The target was a Streptococcus bacteriocin immunity protein, with the sequence: MVSKLKSELKTELMTVLSDCQVKKTSDLHSLFAKYSATLEEAKSEREVITIAAQLSQSLSIYLMGHRYEAPKSVVDFGVWLSKYPSLKRGQLAPLLMLAQSLAGPL

The starting binder was a 117-residue nanobody, with the sequence: QLQLVESGGGLVQAGGSMRLSCAASGFSGTGAMGWHRQAPGKQRELVAKIYGGSTTYDDSVKGRFTISRDNTKNTVYLQMNSLKVEDTAVYYCAARDVDDGWVRRYWGQGTQVTVSS

Backbone model:
Amino acid sequence: MVSKLKSELKTELMTVLSDCQVKKTSDLHSLFAKYSATLEEAKSEREVITIAAQLSQSLSIYLMGHRYEAPKSVVDFGVWLSKYPSLKRGQLAPLLMLAQSLAGPL
Amino acid sequence: QLQLVESGGGLVQAGGSMRLSCAASGFSGTGAMGWHRQAPGKQRELVAKIYGGSTTYDDSVKGRFTISRDNTKNTVYLQMNSLKVEDTAVYYCAARDVDDGWVRRYWGQGTQVTVSS
Repeated sequence: MVSKLKSELKTELMTVLSDCQVKKTSDLHSLFAKYSATLEEAKSEREVITIAAQLSQSLSIYLMGHRYEAPKSVVDFGVWLSKYPSLKRGQLAPLLMLAQSLAGPL
Repeated sequence: QLQLVESGGGLVQAGGSMRLSCAASGFSGTGAMGWHRQAPGKQRELVAKIYGGSTTYDDSVKGRFTISRDNTKNTVYLQMNSLKVEDTAVYYCAARDVDDGWVRRYWGQGTQVTVSS
């Protein structure tokens, strides 16, 4: 169980980190690289879910502060994360707006 | 790059109807489209949005305004019925689309709607 959740999140993080638009955007790259490094150290399902919740909050703050403009890979990651197991609805509210409009509020 | 051009604004008597159009060029067709308005001295506010057949309306216009979209023309419409003086504003077309790997929001130049009593 912990290996599946960790592996899925790691795969999605690697997809974002390999995007050339993310690599060119130092604050976005640093945000995702930080959570990728933290995820490598996680040893339990609780730790993986905590990391996902923290990432959801950090990404939500970024999106709201940048008019929901971001690289497509980051938007796709946000949509994927909004469906991630065991996250509470209140933790996901800003990310759920991505699915309603392709990339947030119009 | 996506460009949005509004048309159809003008002067109308209270209780009347008006239809706004917004033609999009360079649009991938996958993002939301919609309308905002800005009355003098007020902030720009969402009026109506359409995304994948789903529509959203501001409470002040529900039952009076209808948004629709012609995907073959990449054009969005706002049918405005039972117009009130309070609907007087500049109406802006808005859309989201992908440009050079980024998702961005785009605006038209706006069209004036004036409702006289």

The site centred on the target's Arg67–Pro71 loop and C-terminal tail, Ser101–Leu106, together with Gln21, Thr25, Lys72 and Val75. The nanobody's CDR3 ran along the loop and reached the tail, which also met CDR1, CDR2 and the framework. Residues are numbered sequentially along each chain, not by an antibody scheme. All structures and outcomes were computational predictions, and real binding may differ. Each nanobody mutant was built on and compared with the reference, the best design up to that point, initially the starting sequence.

Arg96Ser shortened a CDR3 arginine that hydrogen-bonded to the target backbone at Arg67, Tyr68 and Pro105 and rested against target Ala103. The modelled interface deteriorated. The serine touched only target Leu102, against which binder Tyr51 no longer packed. It was probably too short to bridge loop and tail as arginine had.

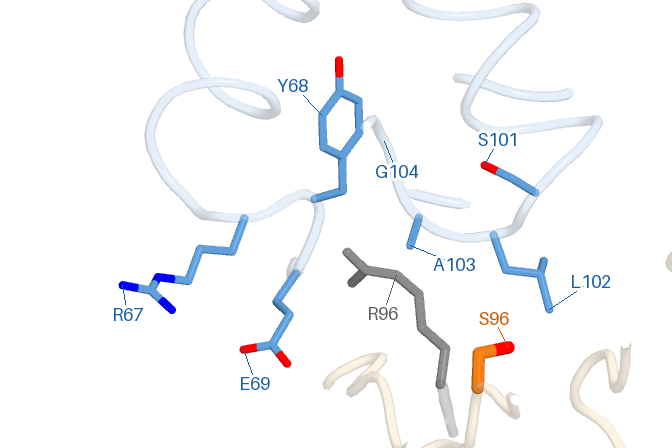
Arg96Ser, with the old side chain in gray, the new one in orange, and target Arg67–Glu69 and Ser101–Gly104 in blue. Each close-up shows one of several predicted models, with close polar atoms joined by dashes; the text follows the consensus of the predictions, so the two can differ.

Trp102Arg replaced the CDR3 tryptophan that hydrogen-bonded to target Gln21 and lay against target Gln21, Thr25, Glu69, Ala70 and Pro71. The modelled interface deteriorated sharply. The arginine found no stable partner, the nanobody shifted, and binder Val98 and Asp100 lost their contacts. A flexible, charged chain apparently could not substitute for the broad indole ring.

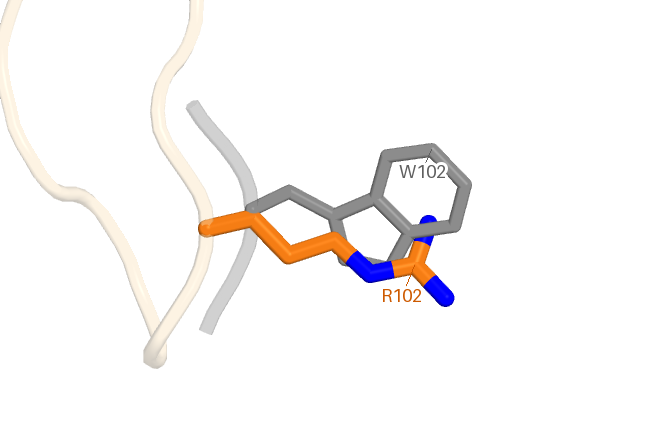
Trp102Arg, with the old binder superimposed on the new pose.

Ala32Leu+Tyr51Trp enlarged two residues facing the tail. Ala32, in CDR1, touched target Ser101, while Tyr51, in CDR2, covered target Gln100–Leu102 and hydrogen-bonded to the Leu102 backbone. With this pair, the modelled interface deteriorated. Leucine added contact with target Leu106, but tryptophan met only target Ala99 and Gln100, without the hydrogen bond. Loss of the tyrosine hydroxyl or crowding at position 32 could have been responsible.

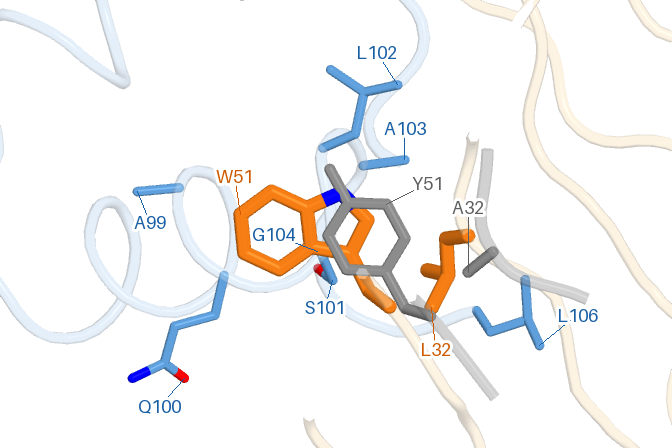
Ala32Leu+Tyr51Trp beside target Ala99–Gly104 and Leu106.

Ala32Leu+Gly101Ile combined the same mutation beside target Ser101 with one at a CDR3 glycine that bonded, backbone to backbone, with target Lys72. A large deterioration of the modelled interface followed. Leucine touched target Leu106 instead of Ser101; isoleucine kept the backbone bond and reached target Gln21, but binder Val98 and Asp100 disengaged. The CDR3 turn may have needed glycine's flexibility, although neither mutation was isolated.

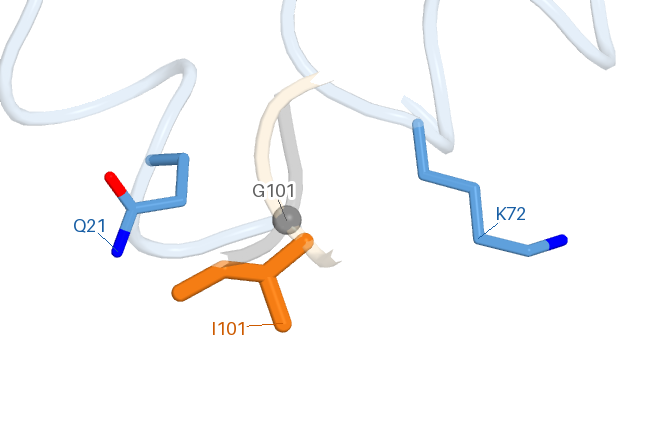
Gly101Ile with target Gln21 and Lys72.

Met33Ile altered a CDR1 residue that only grazed target Leu106. The modelled interface improved, and this mutant became the reference. Isoleucine remained just as peripheral, while binder Tyr51 gained contact with target Ala99 and binder Arg105 lost its bond to the target Leu106 backbone. These contacts did not clearly explain the gain.

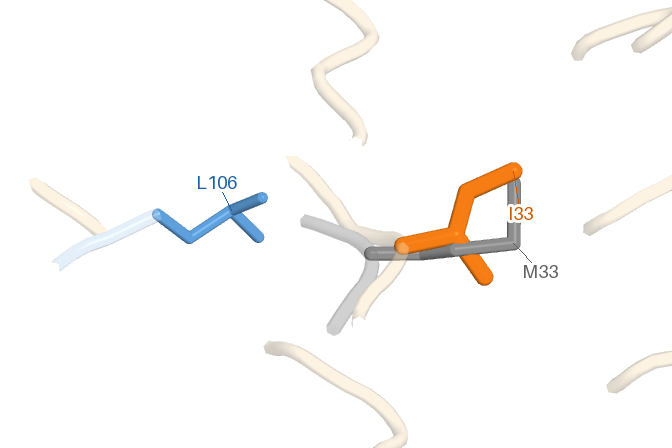
Met33Ile near target Leu106.

Tyr51Leu removed the ring that now spanned target Ala99–Leu102 and bonded to the Leu102 backbone. The modelled interface deteriorated. Leucine made no lasting contact, and binder Ala32 and Lys49 both lost target Ser101. Together with the earlier tryptophan, this suggested that the tail suited a flat ring tipped with a hydroxyl.

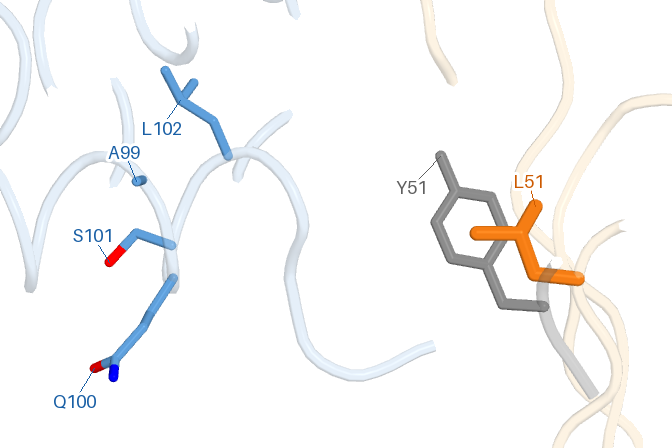
Tyr51Leu with target Ala99–Leu102.

Gly31Leu+Arg96Lys changed a CDR1 glycine in marginal contact with target Leu102, along with the arginine linking the target's loop and tail. Here the modelled interface deteriorated severely. Leucine merely brushed target Lys72. Lysine bonded to the target Leu102 backbone and touched Leu106, but reproduced none of arginine's bonds. Positive charge alone seemed a poor substitute for a guanidinium group with several donors, though the leucine may have contributed.

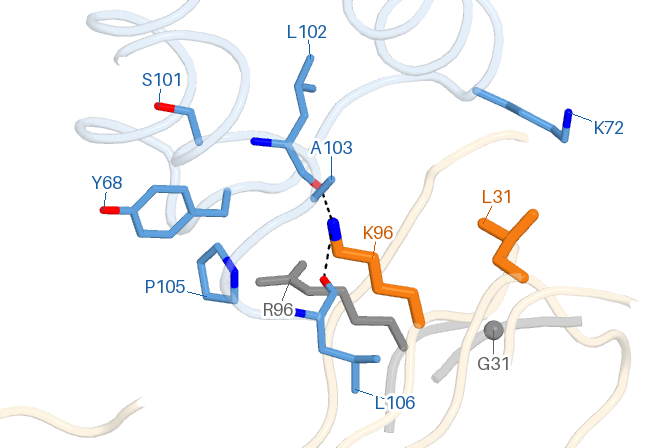
Gly31Leu+Arg96Lys among target Tyr68, Lys72, Ser101–Ala103, Pro105 and Leu106.

Val98Glu placed an acid at a CDR3 position that leaned on target Lys72. The modelled interface deteriorated. Glutamate still touched the lysine but formed no salt bridge, and binder Ala32, His36 and Lys49 lost contacts with the tail. The carboxylate may have been partly shielded from water without a compensating interaction.

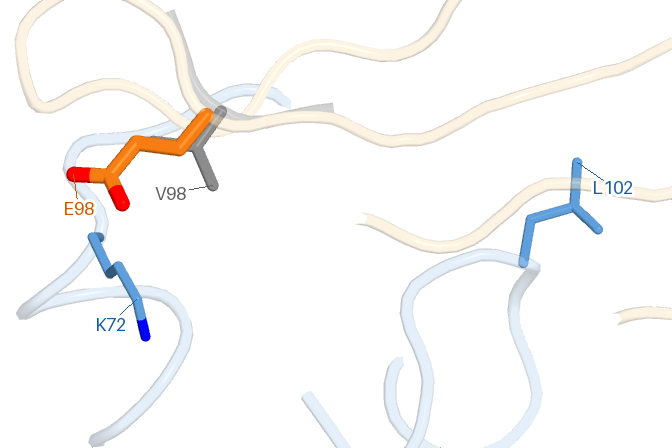
Val98Glu with target Lys72 and Leu102.

Val103Leu lengthened a CDR3 residue nestled among target Lys72, Val75, Leu102 and Ala103, its backbone bonded to that of target Ala70. The result was a deterioration in the modelled interface. The backbone bond survived, but packing against target Lys72 and Leu102 did not. Compact, β-branched valine probably fitted better between loop and tail.

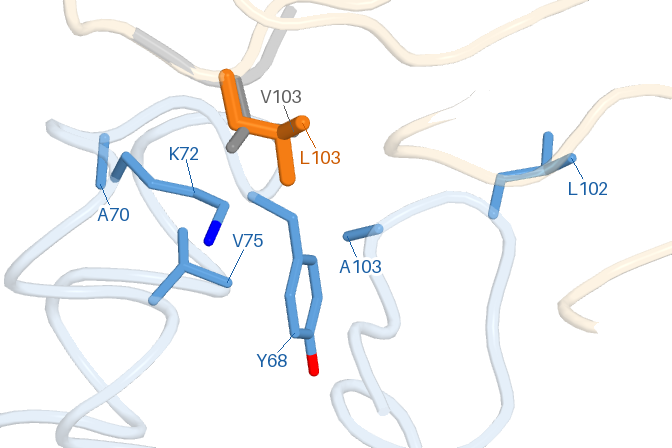
Val103Leu among target Tyr68, Ala70, Lys72, Val75, Leu102 and Ala103.

Ile33Gln+Gly101Glu put polar side chains at the position skimming target Leu106 and at the glycine bonded to target Lys72. The modelled interface deteriorated greatly. Glutamine stayed marginal, while glutamate kept the backbone bond and added a hydrogen bond to target Gln21. Binder Ala32 and Lys49 lost tail contacts. The new bond evidently did not offset the loss of glycine, of a hydrophobic residue at 33, or of both.

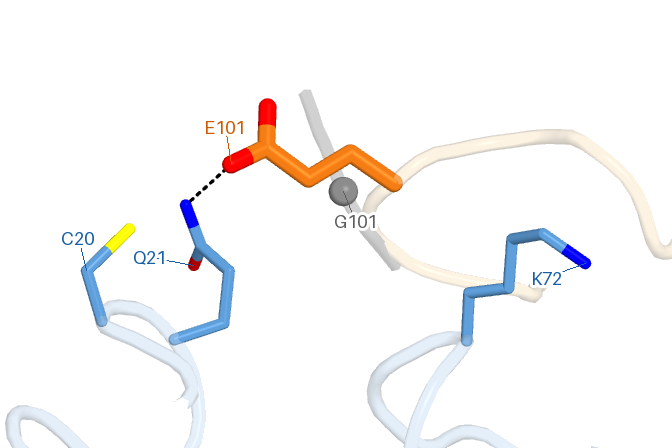
Gly101Glu with target Cys20, Gln21 and Lys72.

Asp100Glu+Arg105Leu changed two CDR3 residues that bonded through their backbones to target Gln21 and Glu69, respectively. In this mutant the modelled interface deteriorated. Both bonds persisted, but binder His36 lost its bond to target Leu106, and binder Ala32 and Lys49 lost target Ser101. The local contacts offered no explanation, and neither mutation could be singled out.

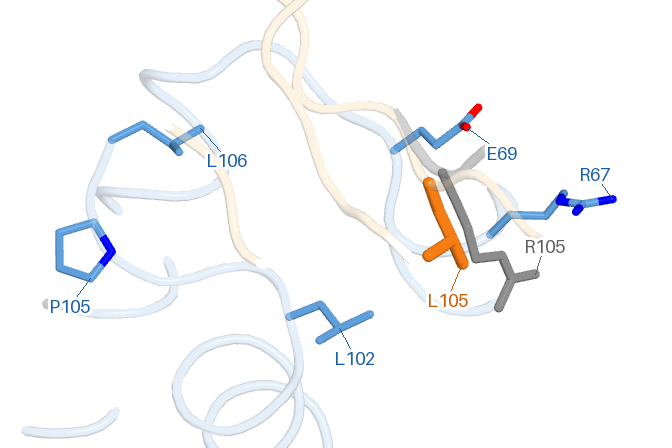
Arg105Leu with target Arg67, Glu69, Leu102, Pro105 and Leu106.

Ala32Ile+Ala95Gly replaced the alanine against target Ser101 and a CDR3 alanine that scarcely reached target Leu106. The modelled interface deteriorated markedly. Isoleucine only grazed target Ala103, glycine had no consistent contact, and binder His36 and Lys49 lost hydrogen bonds in the tail region. Bulk at 32 may have displaced the tail, or glycine may have loosened the base of CDR3.

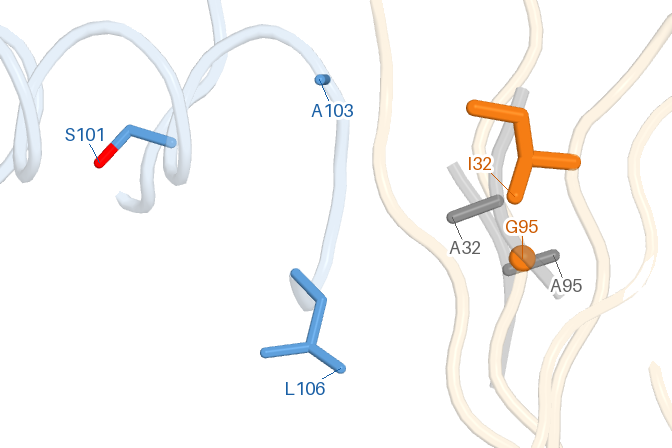
Ala32Ile+Ala95Gly with target Ser101, Ala103 and Leu106.

Ile33Met+Val98Ile restored the methionine near target Leu106 and enlarged the valine on target Lys72. The modelled interface deteriorated. Both positions kept their contacts, while binder Ala32 moved from target Ser101 to Leu106 and binder Lys49 lost bonds to target Gln100 and Ser101. Undoing the earlier gain could have accounted for this, leaving the effect of Val98Ile uncertain.

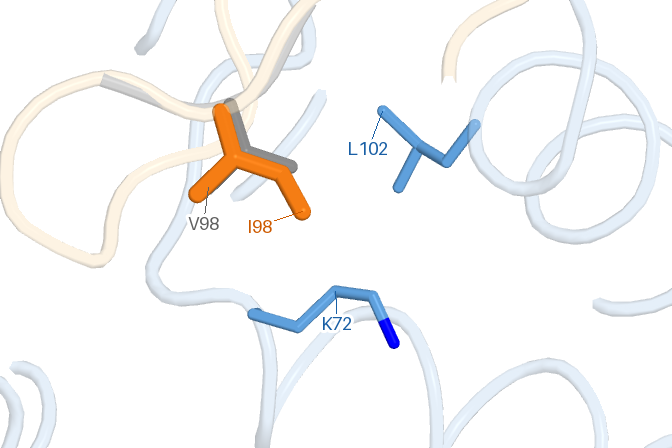
Val98Ile with target Lys72 and Leu102.

Ala32Trp+Arg104His exchanged the alanine beside target Ser101 and the CDR3 arginine that formed a salt bridge with target Glu69. A steep deterioration of the modelled interface resulted. Tryptophan lay against target Leu106 instead, and histidine touched and hydrogen-bonded to target Glu69 without the salt bridge. Crowding of the tail and loss of the charge pair were both plausible causes.

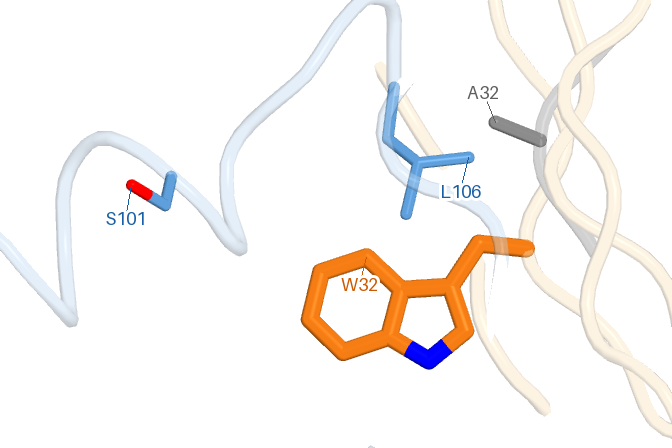
Ala32Trp with target Ser101 and Leu106.

Ala95Val added bulk at the CDR3 position in faint contact with target Leu106. The modelled interface deteriorated. Valine gained no contact itself; binder Arg96 and Arg105 picked up packing against the tail, whereas binder Ala32, His36 and Lys49 lost interactions in that region. The effect was presumably indirect, through the seating of CDR3.

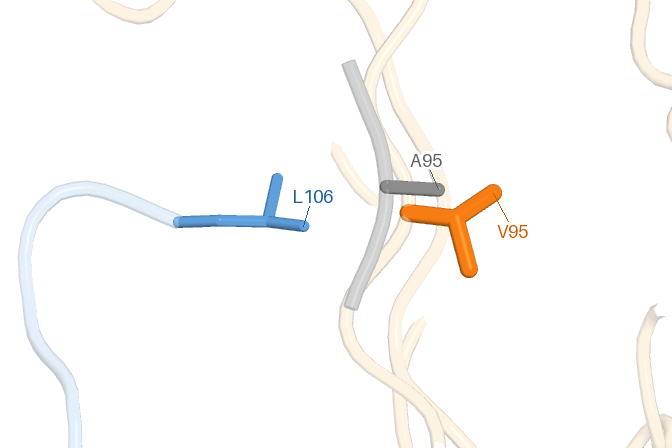
Ala95Val near target Leu106.

Gly101Phe changed only the glycine whose backbone paired with target Lys72. The modelled interface deteriorated sharply. Phenylalanine retained that bond and rested on target Gln21, but binder Ala32 and Lys49 lost tail contacts. Branched, acidic and aromatic replacements had all reached target Gln21 in mutants that fared much worse, suggesting that glycine's conformational freedom mattered more than an added contact.

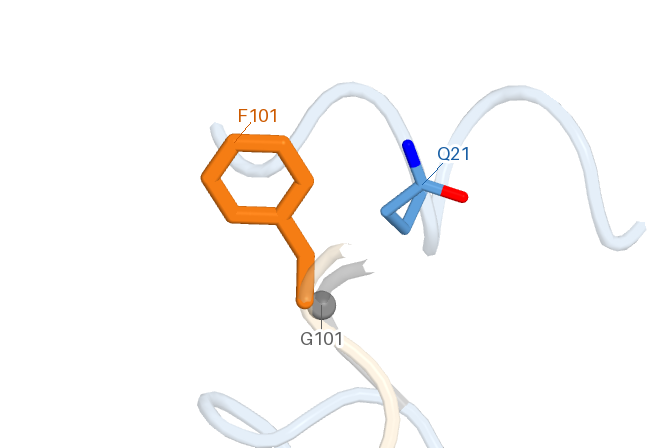
Gly101Phe beside target Gln21.

Gly31Ala+Arg105Asn altered the glycine that brushed target Leu102 and the arginine whose backbone bonded to target Glu69. The modelled interface improved, making this mutant the reference. Alanine had no persistent contact, while asparagine kept the backbone bond and added a hydrogen bond to the target Arg67 backbone. Binder Ala32 gained contact with target Leu102, and binder Arg96 with target Tyr68. The short amide may have secured the loop in a way leucine could not, although a contribution from alanine could not be excluded. Binder Tyr51 lost target Ala99 and Gln100, and binder Lys49 lost its bond to target Ser101, so that bond's frequent loss in poorer mutants was unlikely to explain them alone.

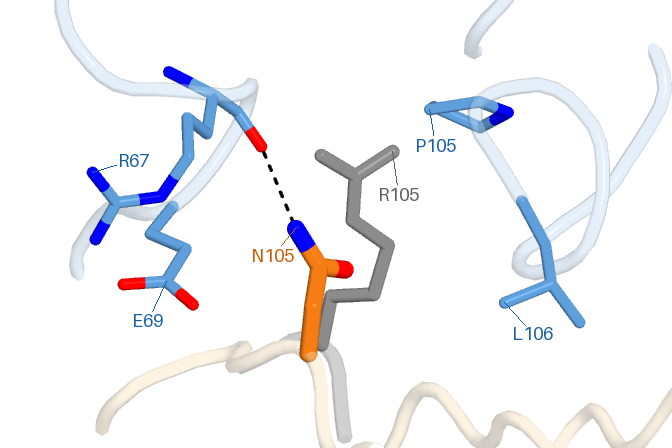
Arg105Asn with target Arg67, Glu69, Pro105 and Leu106.

The best design overall was Gly31Ala+Met33Ile+Arg105Asn, whose interface was confidently predicted and improved on the starting one. Its sequence was: QLQLVESGGGLVQAGGSMRLSCAASGFSGTAAIGWHRQAPGKQRELVAKIYGGSTTYDDSVKGRFTISRDNTKNTVYLQMNSLKVEDTAVYYCAARDVDDGWVRNYWGQGTQVTVSS

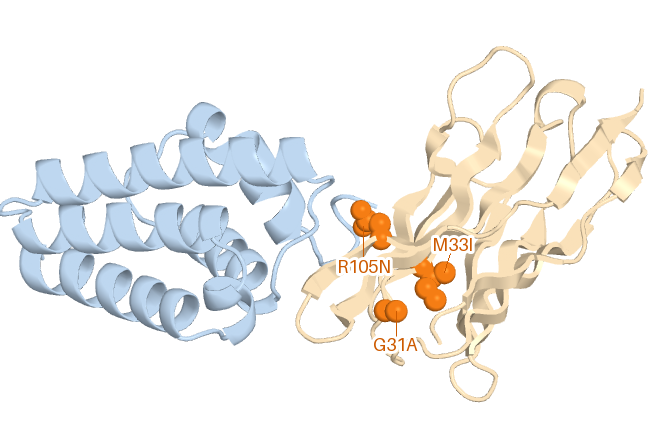
The final complex, with the target in pale blue, the binder in pale orange, and side chains differing from the start as orange spheres.

Against this target, the predictions favored a binder that held loop and tail together. CDR3 carried much of the interface: a broad aromatic Trp102 against target Gln21, Thr25 and Glu69–Pro71, a compact Val103 between loop and tail, and a long Arg96 donating hydrogen bonds to both backbones. Nonpolar Val98 rested on target Lys72. On evidence from double mutants only, the predictions also favored a positive Arg104 opposite target Glu69 and a short, polar Asn105 beside target Arg67. The tail was held by binder His36, Lys49, an aromatic Tyr51 and a small Ala32, while isoleucine was preferred to methionine at binder position 33.

The predictions argued against replacing binder Gly101, Trp102 or Arg96, removing the ring at 51, placing an acid at 98, or enlarging Ala95 or Val103. Every mutant with more bulk at binder position 32 also fared worse, though each carried a second mutation. Preserving the shape of CDR3 and leaving room for the target's tail appeared more useful than seeking new contacts with larger side chains.